Designing a minibinder for the enamine deaminase RidA

The target is the enamine deaminase RidA (YjgF/YER057c/UK114 family) from Actinoplanes.

Target sequence: MIEKKLNPPTVHEPPGYSHITVTSEGRLAHLAGQCPLDLDGAVVGEAGDFDAQTDQVIANCLAVLEAAGAKPGDVVRSVIYVVSADSAQLAAVWDRLNESPLAPAFTTASTLLGVTALGFRGQLVEVDLTAAL

Starting binder: GRRARRRRENRQRTKDTDRIIKLQREGRLGEALRLARRGARSPNPFIRAYFKAHAAAIEEKMQ

Computed backbone of the complex, before any changes:
Amino acid sequence: MIEKKLNPPTVHEPPGYSHITVTSEGRLAHLAGQCPLDLDGAVVGEAGDFDAQTDQVIANCLAVLEAAGAKPGDVVRSVIYVVSADSAQLAAVWDRLNESPLAPAFTTASTLLGVTALGFRGQLVEVDLTAAL
Amino acid sequence: GRRARRRRENRQRTKDTDRIIKLQREGRLGEALRLARRGARSPNPFIRAYFKAHAAAIEEKMQ
């Protein structure tokens, strides 16, 4: 269970996430990094389509959270991987995640980073979540 | 076949999502909700669940 979200005044104001998330005793659901694969195991969208891939990752995160008995608001830690060297592209993925039903997941401790490649051919986005039950 | 239908449905989902996001940014939440509710009637259970989640999130913003 999320006990509190904290932003000390001696550290910059974060844009939507929290510097610290404290949980009380309880169980954790550790989700595998969610990839933009449809049920056929295919990366969605045309080559380079960050939006299609982000939407599929959102759908997969919502489905896996539900199966774990969690809601987006139960997420205590997230890591967002984007295949890009351009921080504007990272911000666009962040914004799309925060304009989705998954948005409450990104109000706790979070890391957003650009990477050279992800595990599936053509994969541009991956989201790794941990939820408190 | 099934793969071609799934690809077409995924493209349409992204187009509808783009429109929902645009409407939300413009404060047009009633229009965004109607679009999400339309998607939530999809015969594809995965697409239906995705847009039901959008509709619920938009409804919460309107409270």

The structures and binding changes described here are a model's predictions for each variant, not measurements.

Q: What does R6D/N10T/T17Q/F46M do to the starting binder, the first baseline? Binder R6 lies against target D38 and forms a salt bridge with D40, N10 grazes target D38, V44 and Q56, T17 rests on target D55, and F46 has no lasting partner.

A: Predicted binding is essentially unchanged, so the baseline stays. D6 lets go of the target, T10 remains marginal, Q17 still meets target D55, and M46 reaches target L39. The R6 salt bridge seems dispensable, unless gains elsewhere offset its loss.

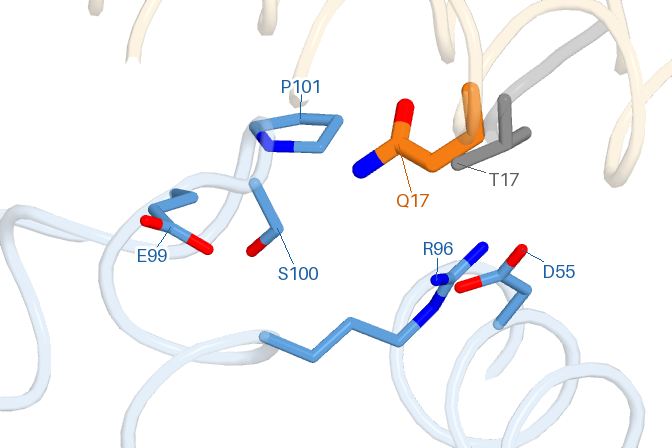
Binder swap T17Q, with the old side chain gray, the new one orange, and target D55, R96, E99, S100 and P101 blue. Dashes in these pictures mark polar contacts in a single prediction; the text counts only contacts that most of the models share.

Q: How does T17V/D18E fare? Binder T17 touches target D55, while D18 forms a salt bridge with target R96 close to the like-charged target D51.

A: The mutant is predicted to bind much more weakly. V17 keeps its contact, but E18 loses the bridge and stays near target D51. The longer acid probably suffers repulsion without compensation, though valine, a poor helix former, may contribute.

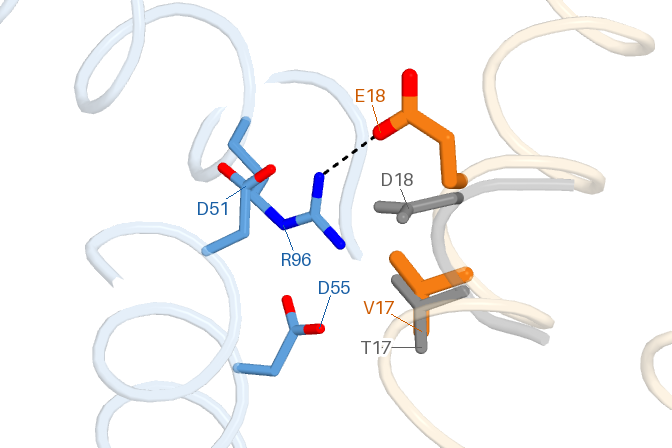
Binder swaps D18E and T17V beside target D51, D55 and R96.

Q: What about D18Q/F46T? Binder D18 sits by target D51 and R96, and F46 has no regular contact.

A: Predicted binding is about the same. Q18 hydrogen-bonds to target R96, and T46 only brushes target L39. Glutamine is about the size of glutamate, which suggests that length alone is no obstacle at position 18.

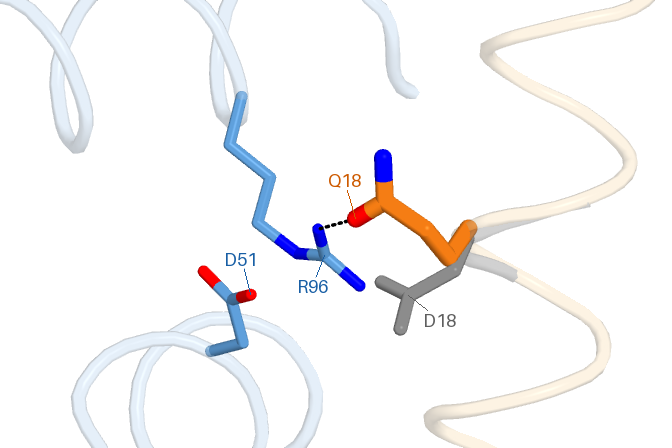
Binder swap D18Q with target D51 and R96.

Q: What follows from R6K/I21Y/F46W/Y50F? Binder R6 meets target D38 and D40, I21 lies against target R96 and E99, Y50 rests on target A59, and F46 is unengaged.

A: Predicted binding is sharply reduced, and the model cannot place the binder reliably. Larger rings may crowd the interface, or the Y50 hydroxyl may matter, but there are no dependable contacts to settle it.

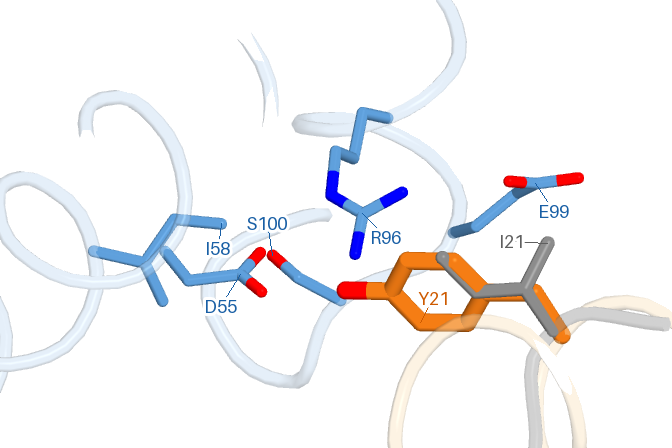
Binder swap I21Y among target D55, I58, R96, E99 and S100.

Q: What happens with N10F/T14I? Binder N10 skims target D38, V44 and Q56, and T14 sits against target D51 and A52.

A: The pair is predicted to weaken binding greatly. F10 meets target V44 and A52, and I14 keeps only A52. Nearby, binder R6 loses its packing against target D38 and D40, as does R13 against target Q56. The added hydrophobic bulk may nudge the first helix off this polar surface.

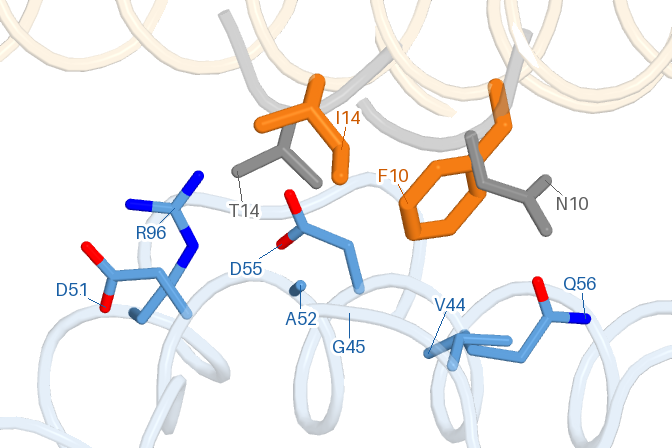
Binder swaps T14I and N10F near target V44, D51, A52, D55 and Q56.

Q: And D18E/R25E? Binder D18 and R25 form salt bridges with target R96 and E99, respectively.

A: By the model, this mutant is far less likely to bind. Both bridges vanish, leaving E18 near target D51 and E25 near target E99, and binder Q24 loses its hydrogen bond to the target backbone. Repulsion between acids is the likely cause.

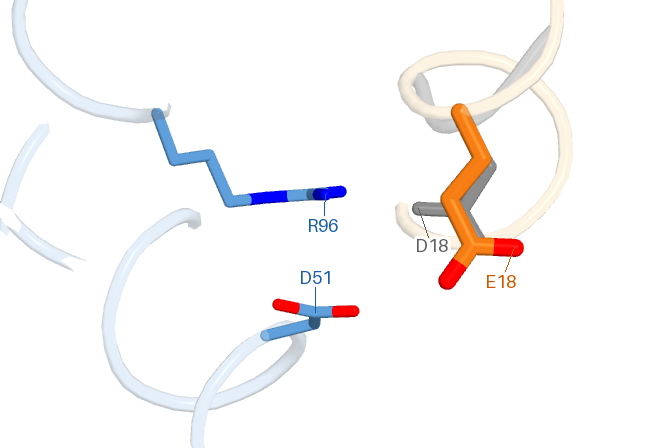
Binder swap D18E next to target D51 and R96.

Q: What is the effect of Q24E/Y50L? Binder Q24 hydrogen-bonds to the backbone of target E99, and Y50 touches target A59.

A: Predicted binding falls steeply, with no trustworthy bound arrangement. Glutamate cannot donate a hydrogen bond as glutamine does, and leucine lacks tyrosine's reach and flat ring, so either swap could be responsible.

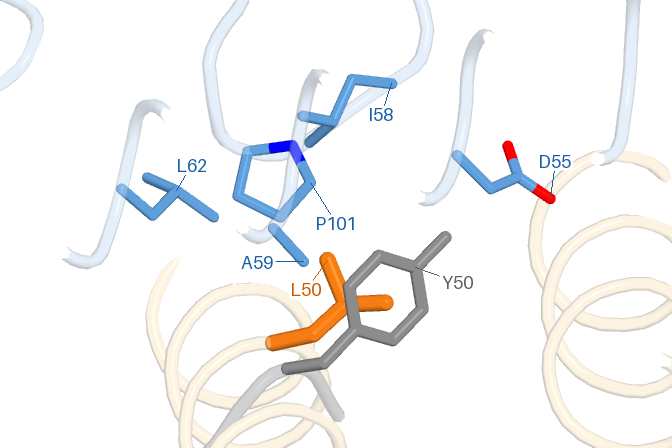
Binder swap Y50L with target D55, I58, A59, L62 and P101.

Q: How does D18Y/Y50H compare with the baseline? Binder D18 pairs with target R96, and Y50 leans on target A59.

A: It is predicted to diminish binding greatly, and the binder's placement becomes uncertain. A ring may be too large at position 18, or histidine too polar at 50, but the two effects cannot be separated.

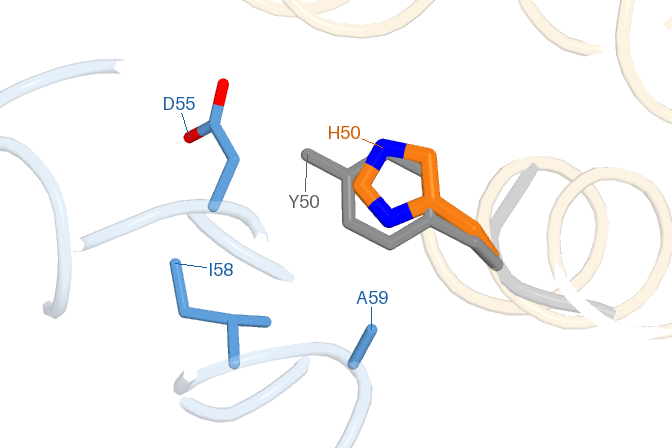
Binder swap Y50H, overlaid on the baseline's pose, with target D55, I58 and A59.

Q: What comes of R6H/A53G? Binder R6 engages target D38 and D40, and A53 sits against target P101.

A: Much weaker binding is predicted. H6 and G53 only graze target D40 and P101, respectively, and binder A57 also slips off that proline. Since an earlier mutant tolerates losing R6, suspicion falls on glycine, which removes a methyl contact and tends to loosen helices.

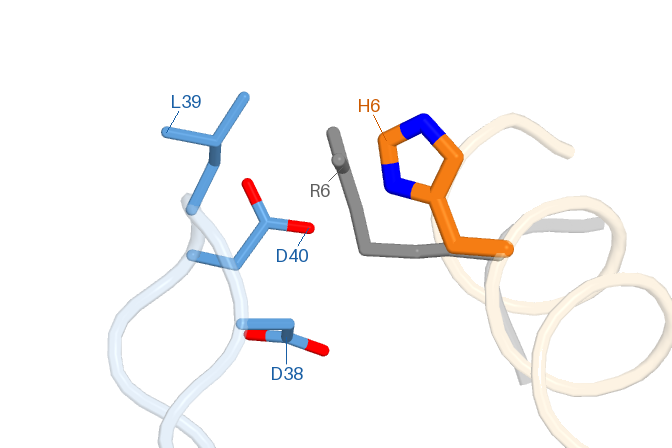
Binder swap R6H beside target D38, L39 and D40.

Q: What does R3A/Q24A/F46L/Y50R do? Binder R3 brushes target D40, Q24 bonds to the backbone of target E99, F46 lacks a consistent partner, and Y50 meets target A59.

A: The model finds this mutant far less likely to bind and settles on no clear complex. Every mutant that replaces Y50 shares this fate, which points to the tyrosine, although it is never swapped alone.

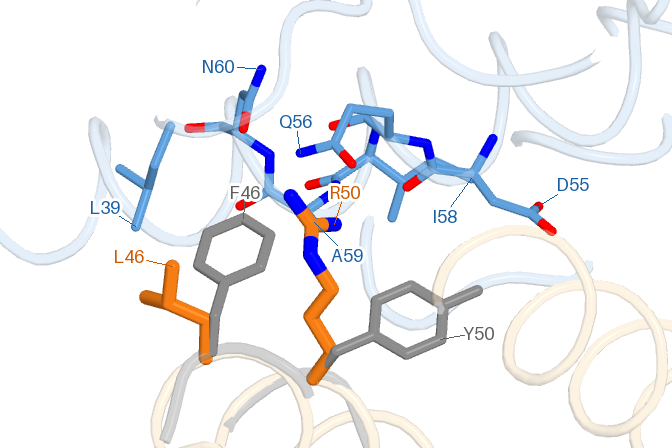
Binder swaps Y50R and F46L, overlaid on the baseline's pose, near target L39, D55, I58 and A59.

Q: How about F46L/A57F? Both lie in the binder's third helix, where F46 has no firm contact and A57 touches target P101.

A: Predicted binding is improved, and this mutant becomes the baseline. L46 meets target L39, while F57 spreads across target E99, S100, P101 and A103. Binder T14 also gains a hydrogen bond to target D55. Better nonpolar packing at two separate loops probably helps, though neither swap can take sole credit.

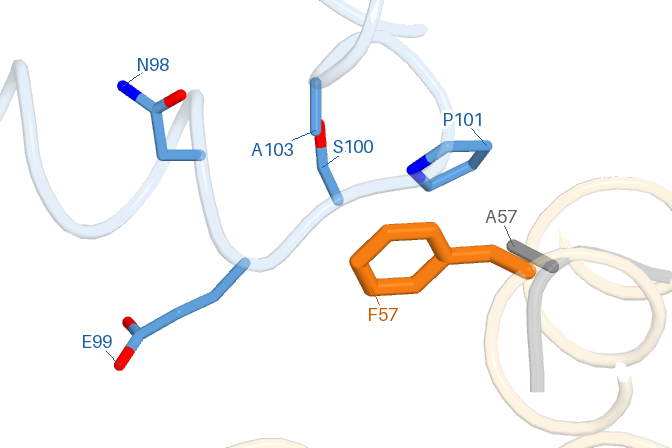
Binder swap A57F with target N98, E99, S100, P101 and A103.

Q: What happens when R2E/D18S/R34A/H54F is added? Binder R2 forms a salt bridge with target D40, D18 pairs with target R96 near D51, R34 in the second helix is unengaged, and H54 touches target P101.

A: The mutant is predicted to bind more tightly, and all four swaps join the baseline. S18 hydrogen-bonds to target R96 without placing a charge by D51, and F54 covers target E99, S100 and P101. E2 and A34 make no lasting contact, so relief of repulsion and broader loop packing are the likeliest explanations.

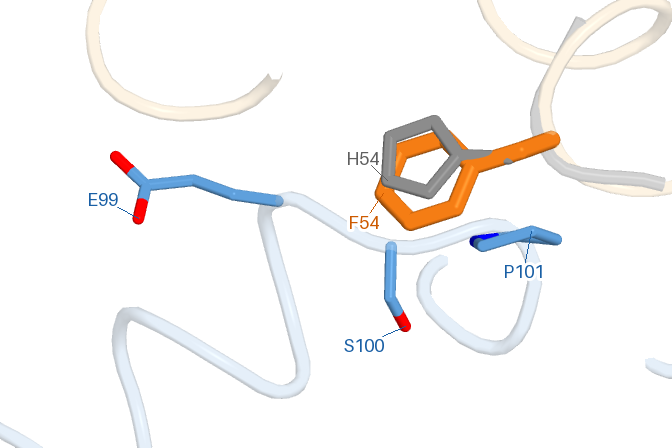
Binder swap H54F beside target E99, S100 and P101.

Q: Where does S18D/P45A/F54W/F57A lead? Binder S18 bonds to target R96, P45 has no regular partner, and F54 and F57 cover target E99 through P101, with F57 also reaching target A103.

A: It is predicted to weaken binding. D18 regains the salt bridge along with its closeness to target D51, W54 keeps the same partners, and A57 touches only target P101. A45 stays unengaged, and binder L46 shifts from target L39 to A59. The returning acid or the altered loop packing could explain the decline.

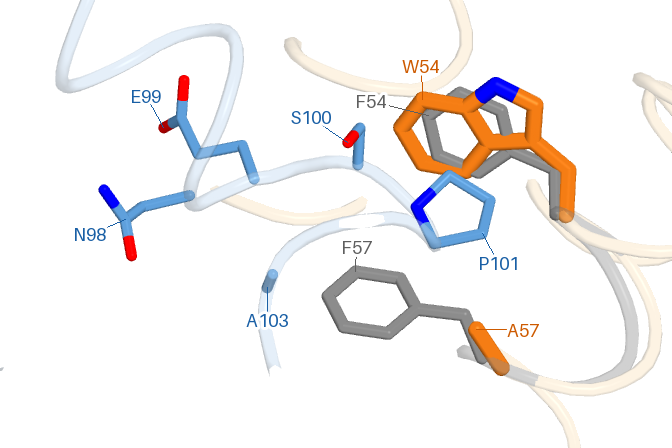
Binder swaps F54W and F57A with target N98, E99, S100, P101 and A103.

Q: What results from R3M/I21Q/Q24N/F54M? Binder R3 now rests on target D40, I21 on target R96 and E99, and F54 on target E99 through P101, while Q24 bonds to the target backbone at E99.

A: Predicted binding is greatly reduced. Q21 adds hydrogen bonds to the backbone of target R96 and E99, but M3 and N24 lose touch, and M54 keeps only target P101. Asparagine is probably too short to replace Q24, and the new bonds apparently cannot cover the combined losses.

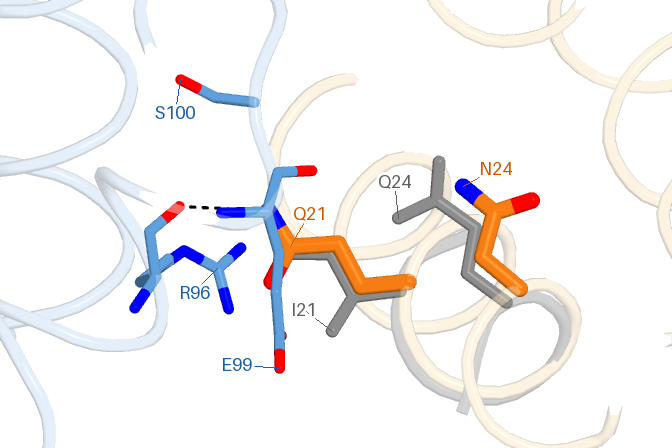
Binder swaps I21Q and Q24N near target R96, E99 and S100.

Q: What about E9D/R11K/A34R/F57A? Of these binder residues, only F57 consistently touches the target, at E99, S100, P101 and A103.

A: Predicted binding is roughly unchanged, and the baseline is kept. A57 retains just target P101, the other three remain unengaged, and binder R6 picks up target L39. The ring at 57 thus appears optional here, perhaps because binder F54 covers much of the same loop.

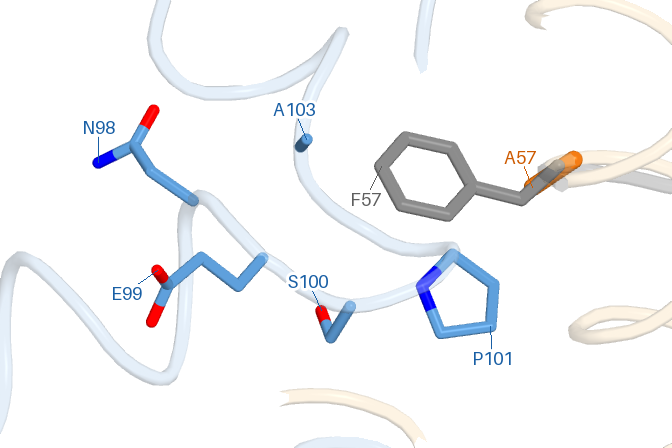
Binder swap F57A beside target N98, E99, S100, P101 and A103.

Q: How does R11M/F54Y turn out? Binder R11 has no stable partner, and F54 lies over target E99, S100 and P101.

A: The model expects about the same binding, so neither swap is kept. Y54 preserves the packing and hydrogen-bonds to the backbone of target E99, and binder R7 gains a bond to the backbone of target G45. Such bonds may merely replace bonds to water, leaving the ring as the useful feature.

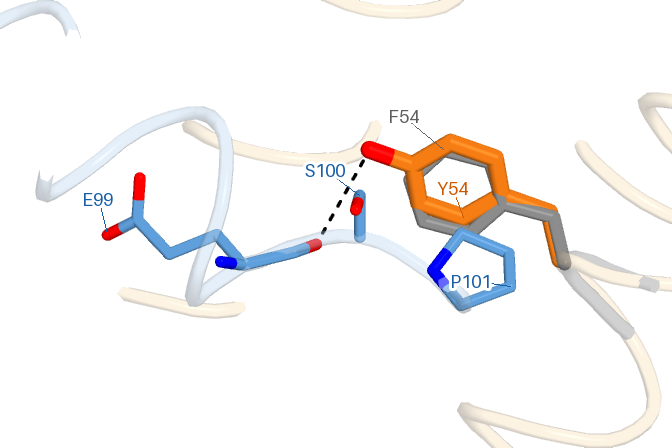
Binder swap F54Y with target E99, S100 and P101.

Q: What does S18F/F57W bring? Binder S18 hydrogen-bonds to target R96, and F57 contacts target E99, S100, P101 and A103.

A: The pair is predicted to diminish binding sharply. W57 keeps those partners, but F18 hardly meets target R96. Binder Q24 loses its backbone bond, and L46 leaves target L39. As with D18Y, a ring at 18 probably suits this charged spot poorly, though the larger W57 may also shift the fit.

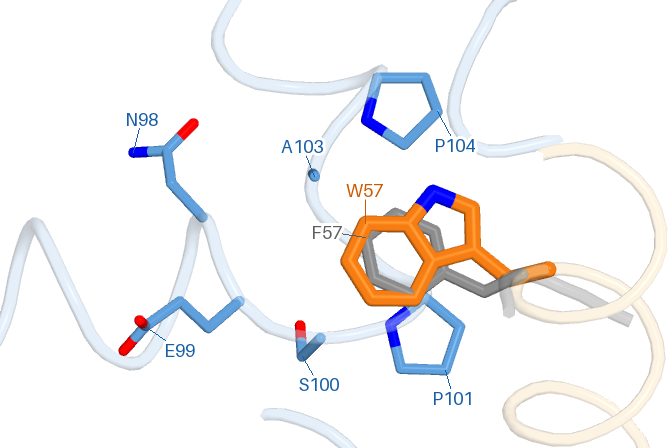
Binder swap F57W near target E99, S100, P101, A103 and P104.

Q: And R13M/F57L? Binder R13 lies against target Q56 and hydrogen-bonds to it, while F57 covers the target loop around P101.

A: This mutant is predicted to bind more weakly. M13 meets target D55 instead of Q56, L57 touches target P101 and P104, and binder L46 moves from target L39 to A59. Since even alanine can be tolerated at 57, losing the arginine is the more probable cause.

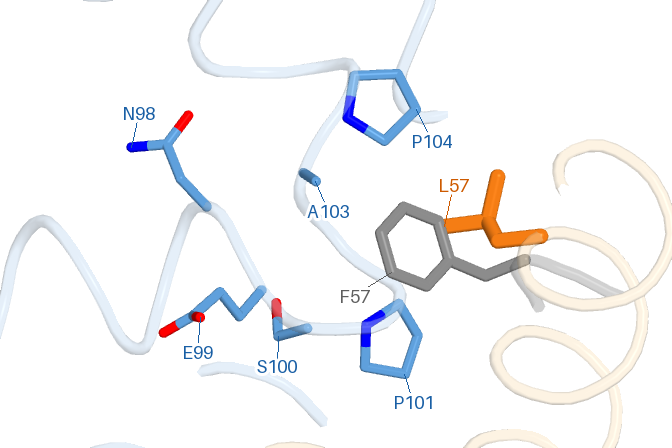
Binder swap F57L with target E99, S100, P101, A103 and P104.

Q: What is the effect of R13N/R25K/F54I/F57K? Binder R13 bonds to target Q56, R25 forms a salt bridge with target E99, and both phenylalanines lie on the target loop around P101.

A: Binding is far less likely, by the model, which yields no reliable placement. Shortening two polar side chains while removing both rings plausibly takes away too much, but the share of each is unknown.

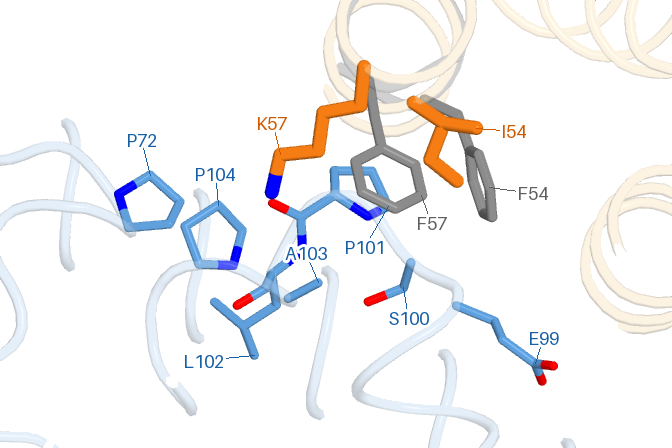
Binder swaps F57K and F54I, overlaid on the baseline's pose, near target E99, S100, P101 and A103.

Q: Which design is best overall?

A: It is the baseline carrying R2E/D18S/R34A/F46L/H54F/A57F. It is predicted to bind far more tightly than the starting binder, and its interface is modelled with confidence.

Final binder: GERARRRRENRQRTKDTSRIIKLQREGRLGEALALARRGARSPNPLIRAYFKAFAAFIEEKMQ

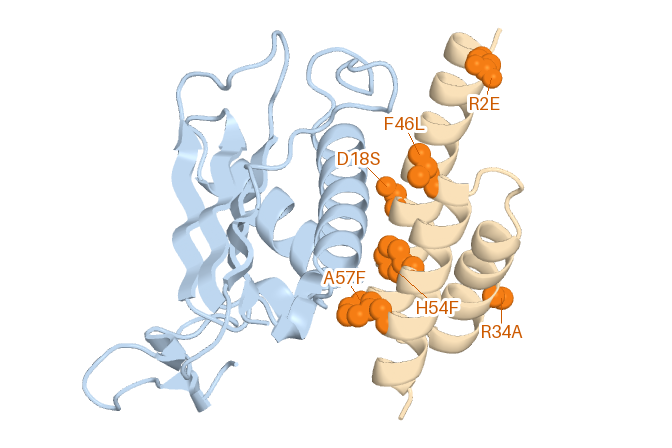
The whole final complex, with the target pale blue, the binder pale orange, and side chains that differ from the start as orange spheres.

Q: What does this target want from a binder?

A: The predictions favor a mostly polar first helix along the target's acidic surface. Binder R13 bonds to target Q56 and T14 to target D55, while I21, Q24 and R25 gather around target E99 with nonpolar packing, a backbone hydrogen bond and a salt bridge. Binder position 18 appears best served by a small, neutral side chain such as serine, which can bond to target R96 without repelling target D51. The bridges from binder R2 and R6 to target D40 seem less important.

On the third helix, the predictions favor hydrophobic contacts: leucine at 46 against target L39, tyrosine at 50 against target I58 and A59, alanine at 53 against target P101, and phenylalanine or tyrosine at 54 over target E99 through P101. Phenylalanine at 57 extends that cover but seems optional once F54 is present.

They disfavor glutamate at binder positions 18, 24 and 25, rings at 18, hydrophobic bulk at 10 and 14 together, glycine at 53, and replacement of R13, Q24 or Y50. Because every mutant combines swaps, each of these preferences remains an inference.